# Fitting a nanobody to a Leifsonia META domain

How does a binder grip a surface where charged side chains, exposed backbone and oily groups lie side by side? Polar groups give up water when buried and need new partners, while nonpolar groups need a close fit. This site on a META domain-containing protein from Leifsonia poses both problems.

Target sequence: MNRTRSAALTAILAAGLALTACTPQGGDVPGKWGSTDPGEPNLIINANGSYSGSDGCNTMKGTGTISGNTIDLGTVAMTKKVCNGVDTWMSTAASGKVDGNVMTVYDSSGARIGTIDRDD

Starting nanobody: QVQLVESGGGVVQPGRSLRLSCAASGFDIGDYRMGWYRQAPGKQRELVASIAAEGDSANYADSVKGRFTISRDNSKNTMYLQMNSLKPEDTAVYYCATPNIASGRLSRYDHWGQGTQVTVSS

Co-folded model of the target and the binder:
């Protein structure tokens, strides 16, 4: 049990255990999220933290940082068109946290702004 | 069963205010993103405002920013739209909406109320 104490400051070892993919169910950030149906938000997140997607209207892309079951999206590059009838709530996304098949999305203030479902 | 009932519409003069209510049943509105949409005759439905499941984070259409305020009272299971400085172009049927709770599809508005008419006569 000494490994858990020695890994306390090195939460990287816990992330290293996640990298072993011993239990890929739940908490797995890379993958397809949301839906490409018209007006729906989505993200495709790669294992290296790069991502692409849409807020339902405008494209979103960038390179984020995955830590455990979270991703910090960093600077999000977005297009600037207008889509009536679309709730573009994900346009202010700054981070996400995965729990099973649901990603909760937060803005830069840490406020929860919505959720998207895993699309696998 | 999920129900959404809008109220508070009416006929008002330009520059006046109205407060719309959306009473929800069958689910807890605090767990889901909620939205107000409107549709004028012969026009496409448009987003007016939406509010995150928790907290006060809100998204507004540019045409209503600074004039309309979305809010909710989770203890009454009710969402509100305060509409100030009303203009004739705000004339529409206003609908509240939430995701399909039964399907688990949390990113899509699938449940809608019957709507409430707002008419701003110039």
């Amino acid at each position: 049990m000494n490994r858990t104490r020695s890994a306390a400051l090195t939460a990287i070892l816990a992330a290293g255990l996640a990298l072993t993919a011993c239990t890929p169910q739940g908490g797995d950030v890379p993958g397809k999220w949301g839906s490409t149906d018209p007006g729906e938000p989505n993200l495709i997140i790669n294992a290296n933290g790069s991502y692409s997607g849409s807020d339902g209207c405008n494209t979103m892309k960038g390179t984020g940082t995955i830590s455990g079951n979270t991703i910090d999206l960093g600077t999000v590059a977005m297009t600037k068109k207008v889509c009536n009838g679309v709730d573009t709530w994900m346009s202010t996304a700054a981070s996400g946290k995965v729990d099973g098949n649901v990603m909760t999305v937060y803005d830069s203030s840490g406020a929860r702004i919505g959720t998207i479902d895993r699309d696998d | 069963q999920v129900q959404l009932v809008e109220s508070g519409g009416g006929v008002v003069q330009p520059g006046r205010s109205l407060r719309l209510s959306c009473a929800a049943s069958g689910f807890d509105i605090g767990d889901y993103r909620m939205g107000w949409y409107r549709q004028a005759p012969g026009k496409q439905r448009e987003l007016v405002a939406s509010i995150a499941a928790e907290g006060d984070s809100a998204n507004y259409a540019d045409s209503v920013k600074g004039r309309f305020t979305i809010s909710r009272d989770n203890s009454k299971n009710t969402m509100y739209l305060q509409m100030n400085s009303l203009k004739p172009e705000d004339t529409a049927v206003y609908y509240c909406a939430t995701p399909n709770i039964a399907s688990g599809r949390l990113s899509r508005y699938d449940h809608w109320g019957q709507g409430t008419q707002v008419t701003v006569s110039s």

Nothing here is measured: calculations supply every structure and decide whether each mutation helps binding, hurts it or leaves it alone. Each variant is compared with the baseline, the best design so far. Residues are numbered sequentially along each chain, without an antibody numbering scheme, and all mutations are in the binder.

## 1. N59G and L106Q

Binder N59, in CDR2, hydrogen-bonds to target D87, and L106, in CDR3, rests against target T115. What do N59G and L106Q do together?

Prediction: Computed binding is much weaker, with no reliable pose, so the start remains the baseline. Glycine may make CDR2 too flexible, but either mutation could be responsible.

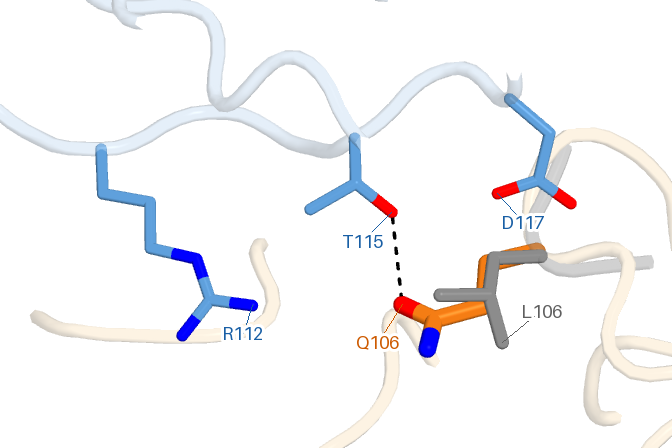
L106Q near target R112, T115 and D117, with the old side chain gray, the new one orange and target residues blue. Throughout, dashed lines are the polar contacts of just the one model drawn; some don't hold up in repeat predictions, and the text doesn't count them.

## 2. N59I and L106G

What if the same residues, facing target D87 and T115, change through N59I and L106G instead?

Prediction: This variant is favored and becomes the baseline. I59 lies against target T88 and W89, while G106 only grazes target T115 and D117. New backbone hydrogen bonds join binder L47 to target G85 and binder A53 to target R112. Nonpolar isoleucine plausibly suits the tryptophan ring, though neither mutation can take sole credit.

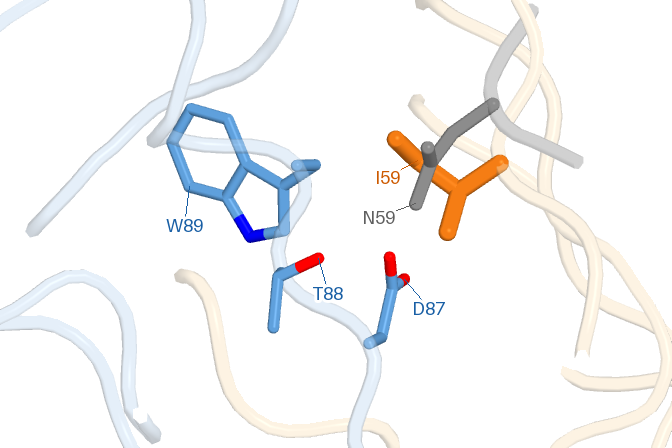
N59I with target D87, T88 and W89.

## 3. G30A and R33T

In CDR1, the G30 backbone hydrogen-bonds to target R112. Binder R33 forms a salt bridge with target D87, leans on target W89 and hydrogen-bonds to the target's I113 backbone. How do G30A and R33T fare?

Prediction: They are strongly disfavored, and no convincing complex emerges. Threonine is probably too short to replace arginine's contacts, although the added methyl at position 30 may also matter.

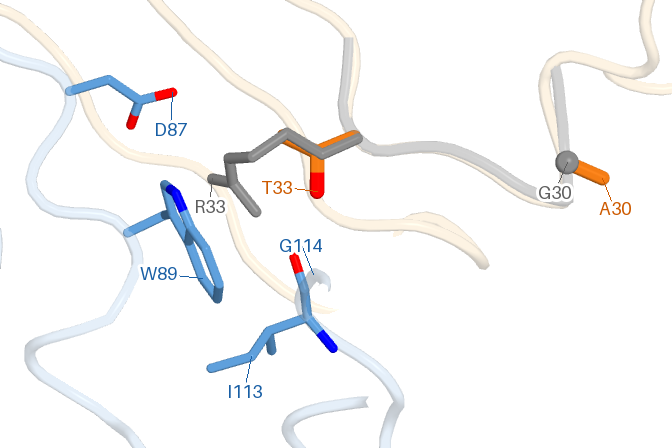
R33T and G30A laid onto the baseline pose, with target D87, W89, I113 and G114.

## 4. A52F and S107V

A52 in CDR2 touches target I113, and S107 in CDR3 touches target P41. What comes of adding nonpolar bulk with A52F and S107V?

Prediction: Modelled binding falls sharply, leaving no trustworthy pose. The phenyl ring may not fit, or valine may suit the loop less well than a small polar serine.

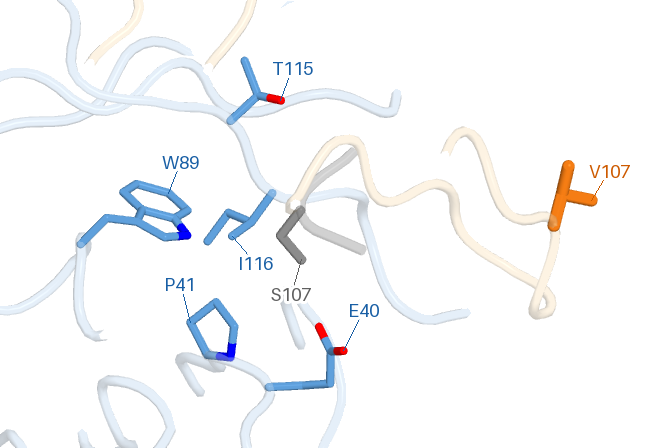
S107V overlaid on the baseline pose, near target E40, P41, T115 and I116.

## 5. E54W

E54 in CDR2 lies against target R112 and hydrogen-bonds to its backbone. What does E54W do?

Prediction: It is expected to hurt badly, and the binder cannot be placed with confidence. A large neutral ring is probably a poor substitute for an acid beside the positive arginine.

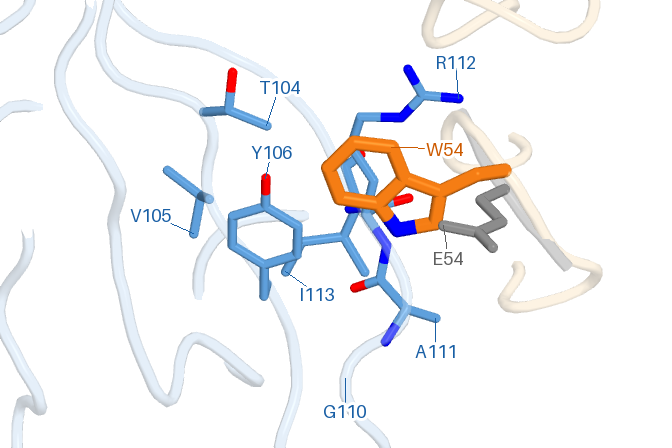
E54W laid onto the baseline pose, with target residues including A111, R112 and I113.

## 6. R33M

Binder R33 reaches target D87, W89 and the I113 backbone. What happens with R33M, which keeps a long, flexible side chain?

Prediction: The calculation strongly disfavors it and finds no dependable pose. Methionine could still lie against a ring, but it carries no charge and its side chain donates no hydrogen bonds. This single mutation suggests that arginine's polar tip is central to the interface.

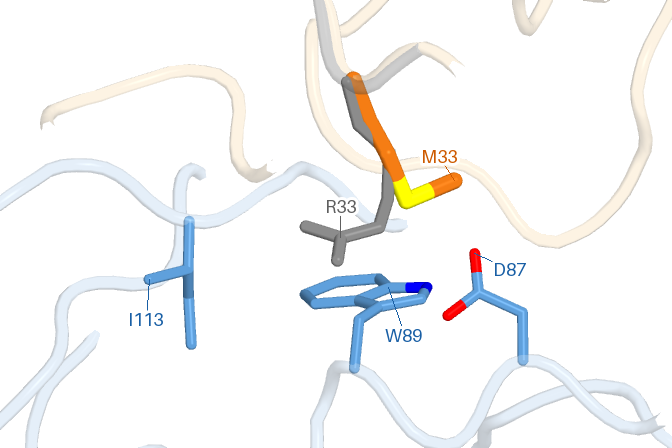
R33M overlaid on the baseline pose, with target D87, W89 and I113.

## 7. A53P

A53 in CDR2 touches target R112 and shares a backbone hydrogen bond with it. How does A53P compare?

Prediction: Expected binding is stronger, and A53P joins the baseline. P53 sits against target R112 and I113. Binder positions 53 and 54 lose their hydrogen bonds to the R112 backbone, and binder A52 eases away from I113. Proline may repay these losses by stiffening the loop and offering a broader nonpolar surface.

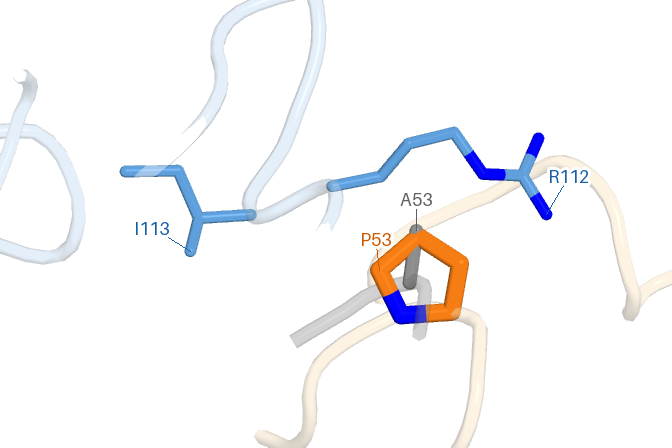
A53P beside target R112 and I113.

## 8. D31E and R33T

D31 in CDR1 forms a salt bridge with target R112, while binder R33 still engages target D87, W89 and I113. What follows from D31E with R33T?

Prediction: The pair is expected to hurt greatly, and no credible pose results. D31E preserves its charge, so losing the arginine is the likelier cause, in line with R33M.

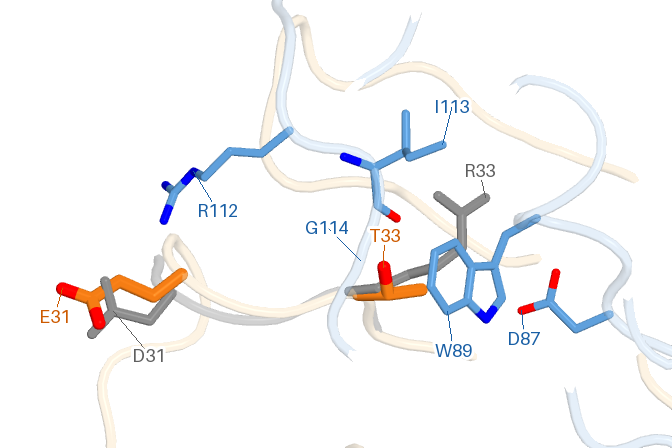
R33T and D31E laid onto the baseline pose, with target D87, W89, R112 and I113.

## 9. P53E and I59Q

Binder P53 contacts target R112 and I113, and binder I59 contacts target T88 and W89. What if both turn polar through P53E and I59Q?

Prediction: Computed binding is far weaker. E53 makes a salt bridge and a backbone hydrogen bond with target R112 and touches target G114. Q59 keeps isoleucine's neighbors and adds a hydrogen bond to T88, while binder A52 regains target I113. These contacts do not explain the drop; lost rigidity or the cost of burying polar groups might.

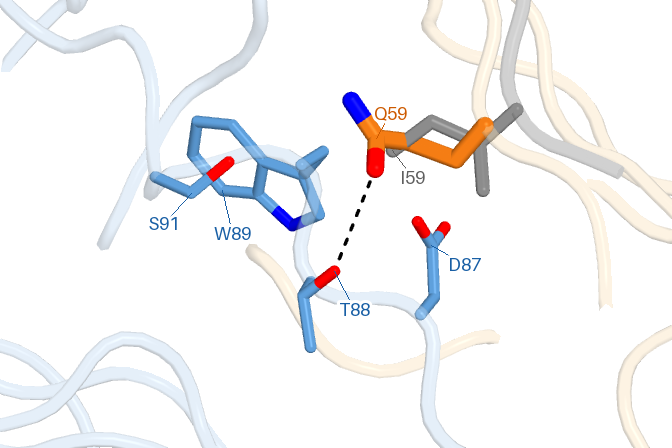
I59Q with target D87, T88, W89 and S91.

## 10. R33W and I59Y

Binder R33 and I59 both touch target W89, and R33 also pairs with target D87. How do the aromatic mutations R33W and I59Y perform?

Prediction: They are heavily disfavored, with no well-defined complex. Tryptophan cannot supply the salt bridge, and two large rings may crowd W89.

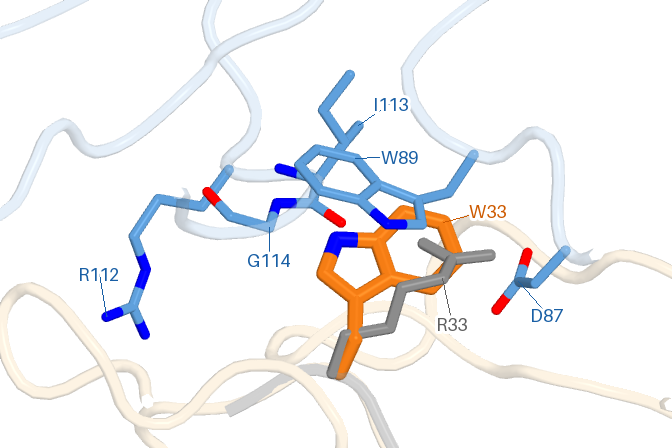
R33W overlaid on the baseline pose, near target D87, W89, R112 and I113.

## 11. I59H and S107R

Binder I59 rests on target T88 and W89, whereas binder S107 now only brushes target G34 and D117. What is the effect of I59H with S107R?

Prediction: Modelled binding weakens greatly. H59 shifts to target D87 and hydrogen-bonds to the target's V86 backbone, and R107 merely skims target S35 and D37. Framework residue L47 loses its hold on target G85 and V86. The variant seems to give up useful packing for little return.

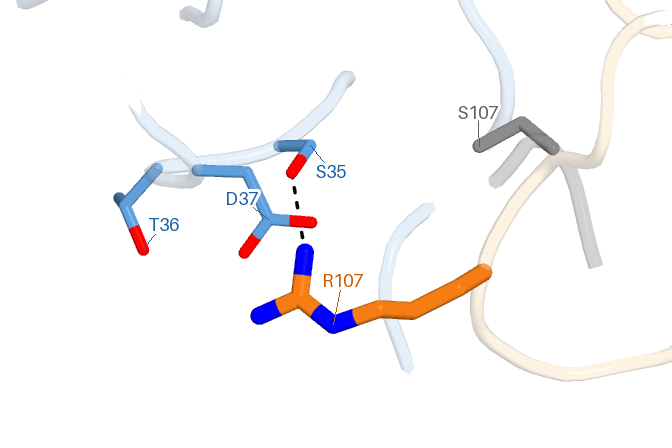
S107R near target S35, T36 and D37, with the baseline binder laid onto the variant's pose.

## 12. D56G and I59N

D56 in CDR2 lightly touches target A111, and binder I59 meets target T88 and W89. What happens when D56G accompanies I59N, a return to the starting residue?

Prediction: This variant is disfavored. G56 has no lasting contact, and N59 hydrogen-bonds to target D87 again. That bond may be worth less than isoleucine's packing, although the glycine could share the blame.

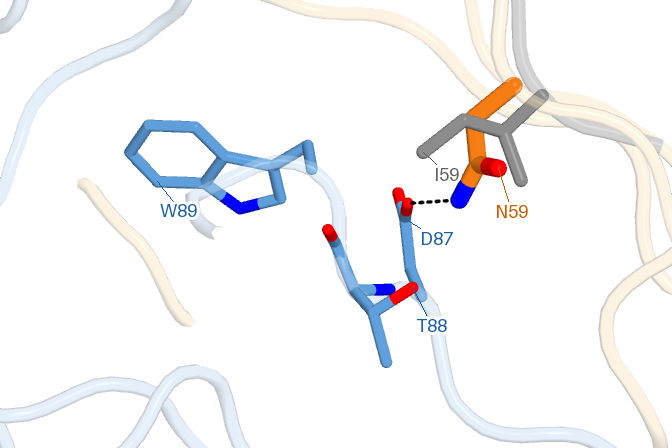
I59N with target D87, T88 and W89.

## 13. R33Y and S50H

Target D87 receives both a salt bridge from binder R33 and a hydrogen bond from S50 in CDR2. Where do R33Y and S50H lead?

Prediction: Expected binding drops steeply, and the pose is uncertain. Both new side chains can form hydrogen bonds, but their rings probably cannot reproduce the arrangement around D87.

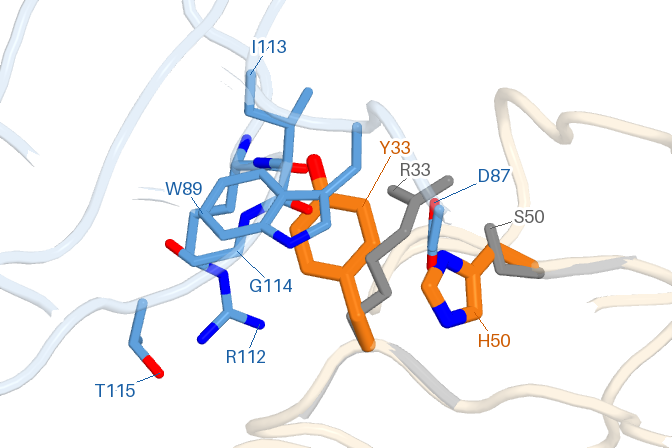
R33Y and S50H laid onto the baseline pose, with target residues including D87, W89 and I113.

## 14. S50N

The hydroxyl of binder S50 hydrogen-bonds to target D87. What if S50N alone replaces it with an amide?

Prediction: The calculation goes strongly against it and yields no reliable pose. Asparagine is also a hydrogen-bond donor, so the position appears to depend on serine's small size or exact reach.

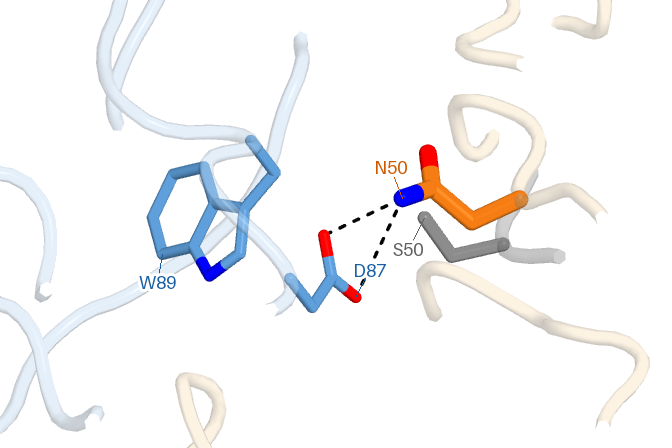
S50N beside target D87 and W89.

## 15. G30W and S50R

Binder G30 bonds through its backbone to target R112, and binder S50 through its side chain to target D87. How does the variant with G30W and S50R fare?

Prediction: Much weaker binding is computed, without a convincing complex. Arginine complements D87 in charge but may be too large here, and tryptophan may distort CDR1.

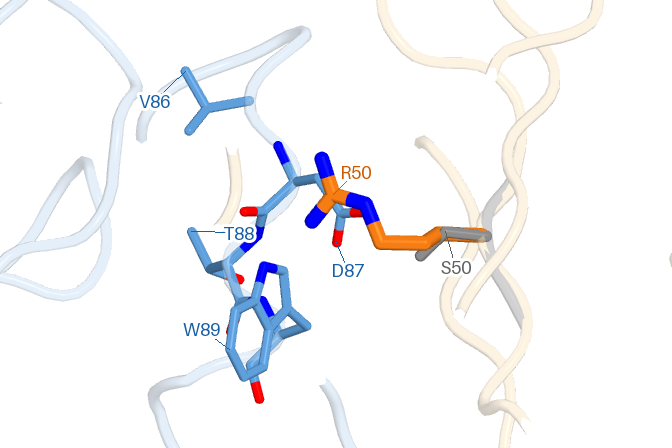
S50R overlaid on the baseline pose, with target V86, D87, T88 and W89.

## 16. R33M and A52V

Binder R33 spans target D87, W89 and I113, while binder A52 makes only glancing contact with target R112 and I113. What does R33M do alongside A52V?

Prediction: The combination is strongly disfavored and has no dependable pose. Valine's extra nonpolar surface apparently cannot make up for the missing arginine.

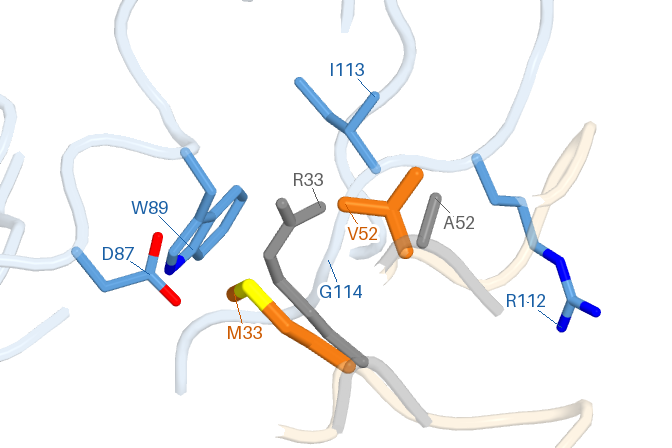
R33M and A52V laid onto the baseline pose, near target D87, W89, R112 and I113.

## 17. E54D and P99L

Binder E54 now lies against target R112 and forms a salt bridge with it, while P99 in CDR3 has no consistent target contact. What do E54D and P99L bring?

Prediction: The pair is expected to help and enters the baseline. D54 keeps the salt bridge, and L99 reaches target W89. Binder D56 settles against target A111, binder N100 hydrogen-bonds to target T115, and binder G106 pairs backbones with target D117. Added cover for W89 and a repositioned CDR3 may explain the gain, but the two mutations are not tested separately.

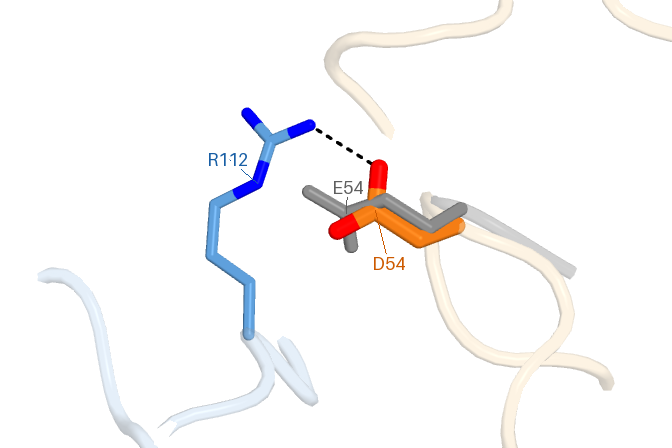
E54D beside target R112.

## The resulting design

Variant 17 is the best overall, carrying A53P, E54D, N59I, P99L and L106G. Its interface is modelled with confidence, and its predicted binding is far stronger than the start's.

Final sequence: QVQLVESGGGVVQPGRSLRLSCAASGFDIGDYRMGWYRQAPGKQRELVASIAPDGDSAIYADSVKGRFTISRDNSKNTMYLQMNSLKPEDTAVYYCATLNIASGRGSRYDHWGQGTQVTVSS

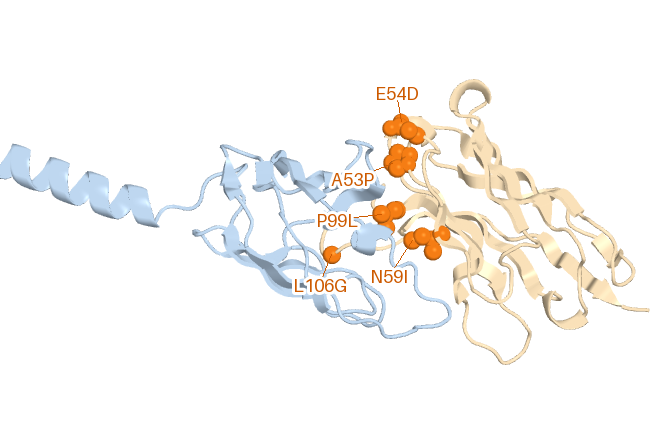
The whole final complex, with the target pale blue, the binder pale orange and side chains that differ from the start as orange spheres.

## What does this target want from a binder?

The predictions favor closely fitted polar partners for target D87: arginine at binder position 33 and a small serine at 50, accompanied by a hydrogen bond from binder Y109. Around target W89 they favor aliphatic side chains, isoleucine at 59 and leucine at 99, though each arrives with a second mutation.

At target R112, the favored design places acids at binder positions 31 and 54, glycine at 30 and proline at 53, which also touches target I113. Its CDR3 hydrogen-bonds along the target strand at T115 and D117, and binder R108 pairs with target D37 and E40. Framework L47 holds the target loop from G85 to D87.

The calculations argue against replacing binder R33, enlarging S50 or putting tryptophan at 54. Less directly, they disfavor polar or aromatic residues at 59 and added bulk at 52. Extra hydrogen bonds and salt bridges do not by themselves ensure stronger predicted binding, since each side chain's size and shape appear to matter as well.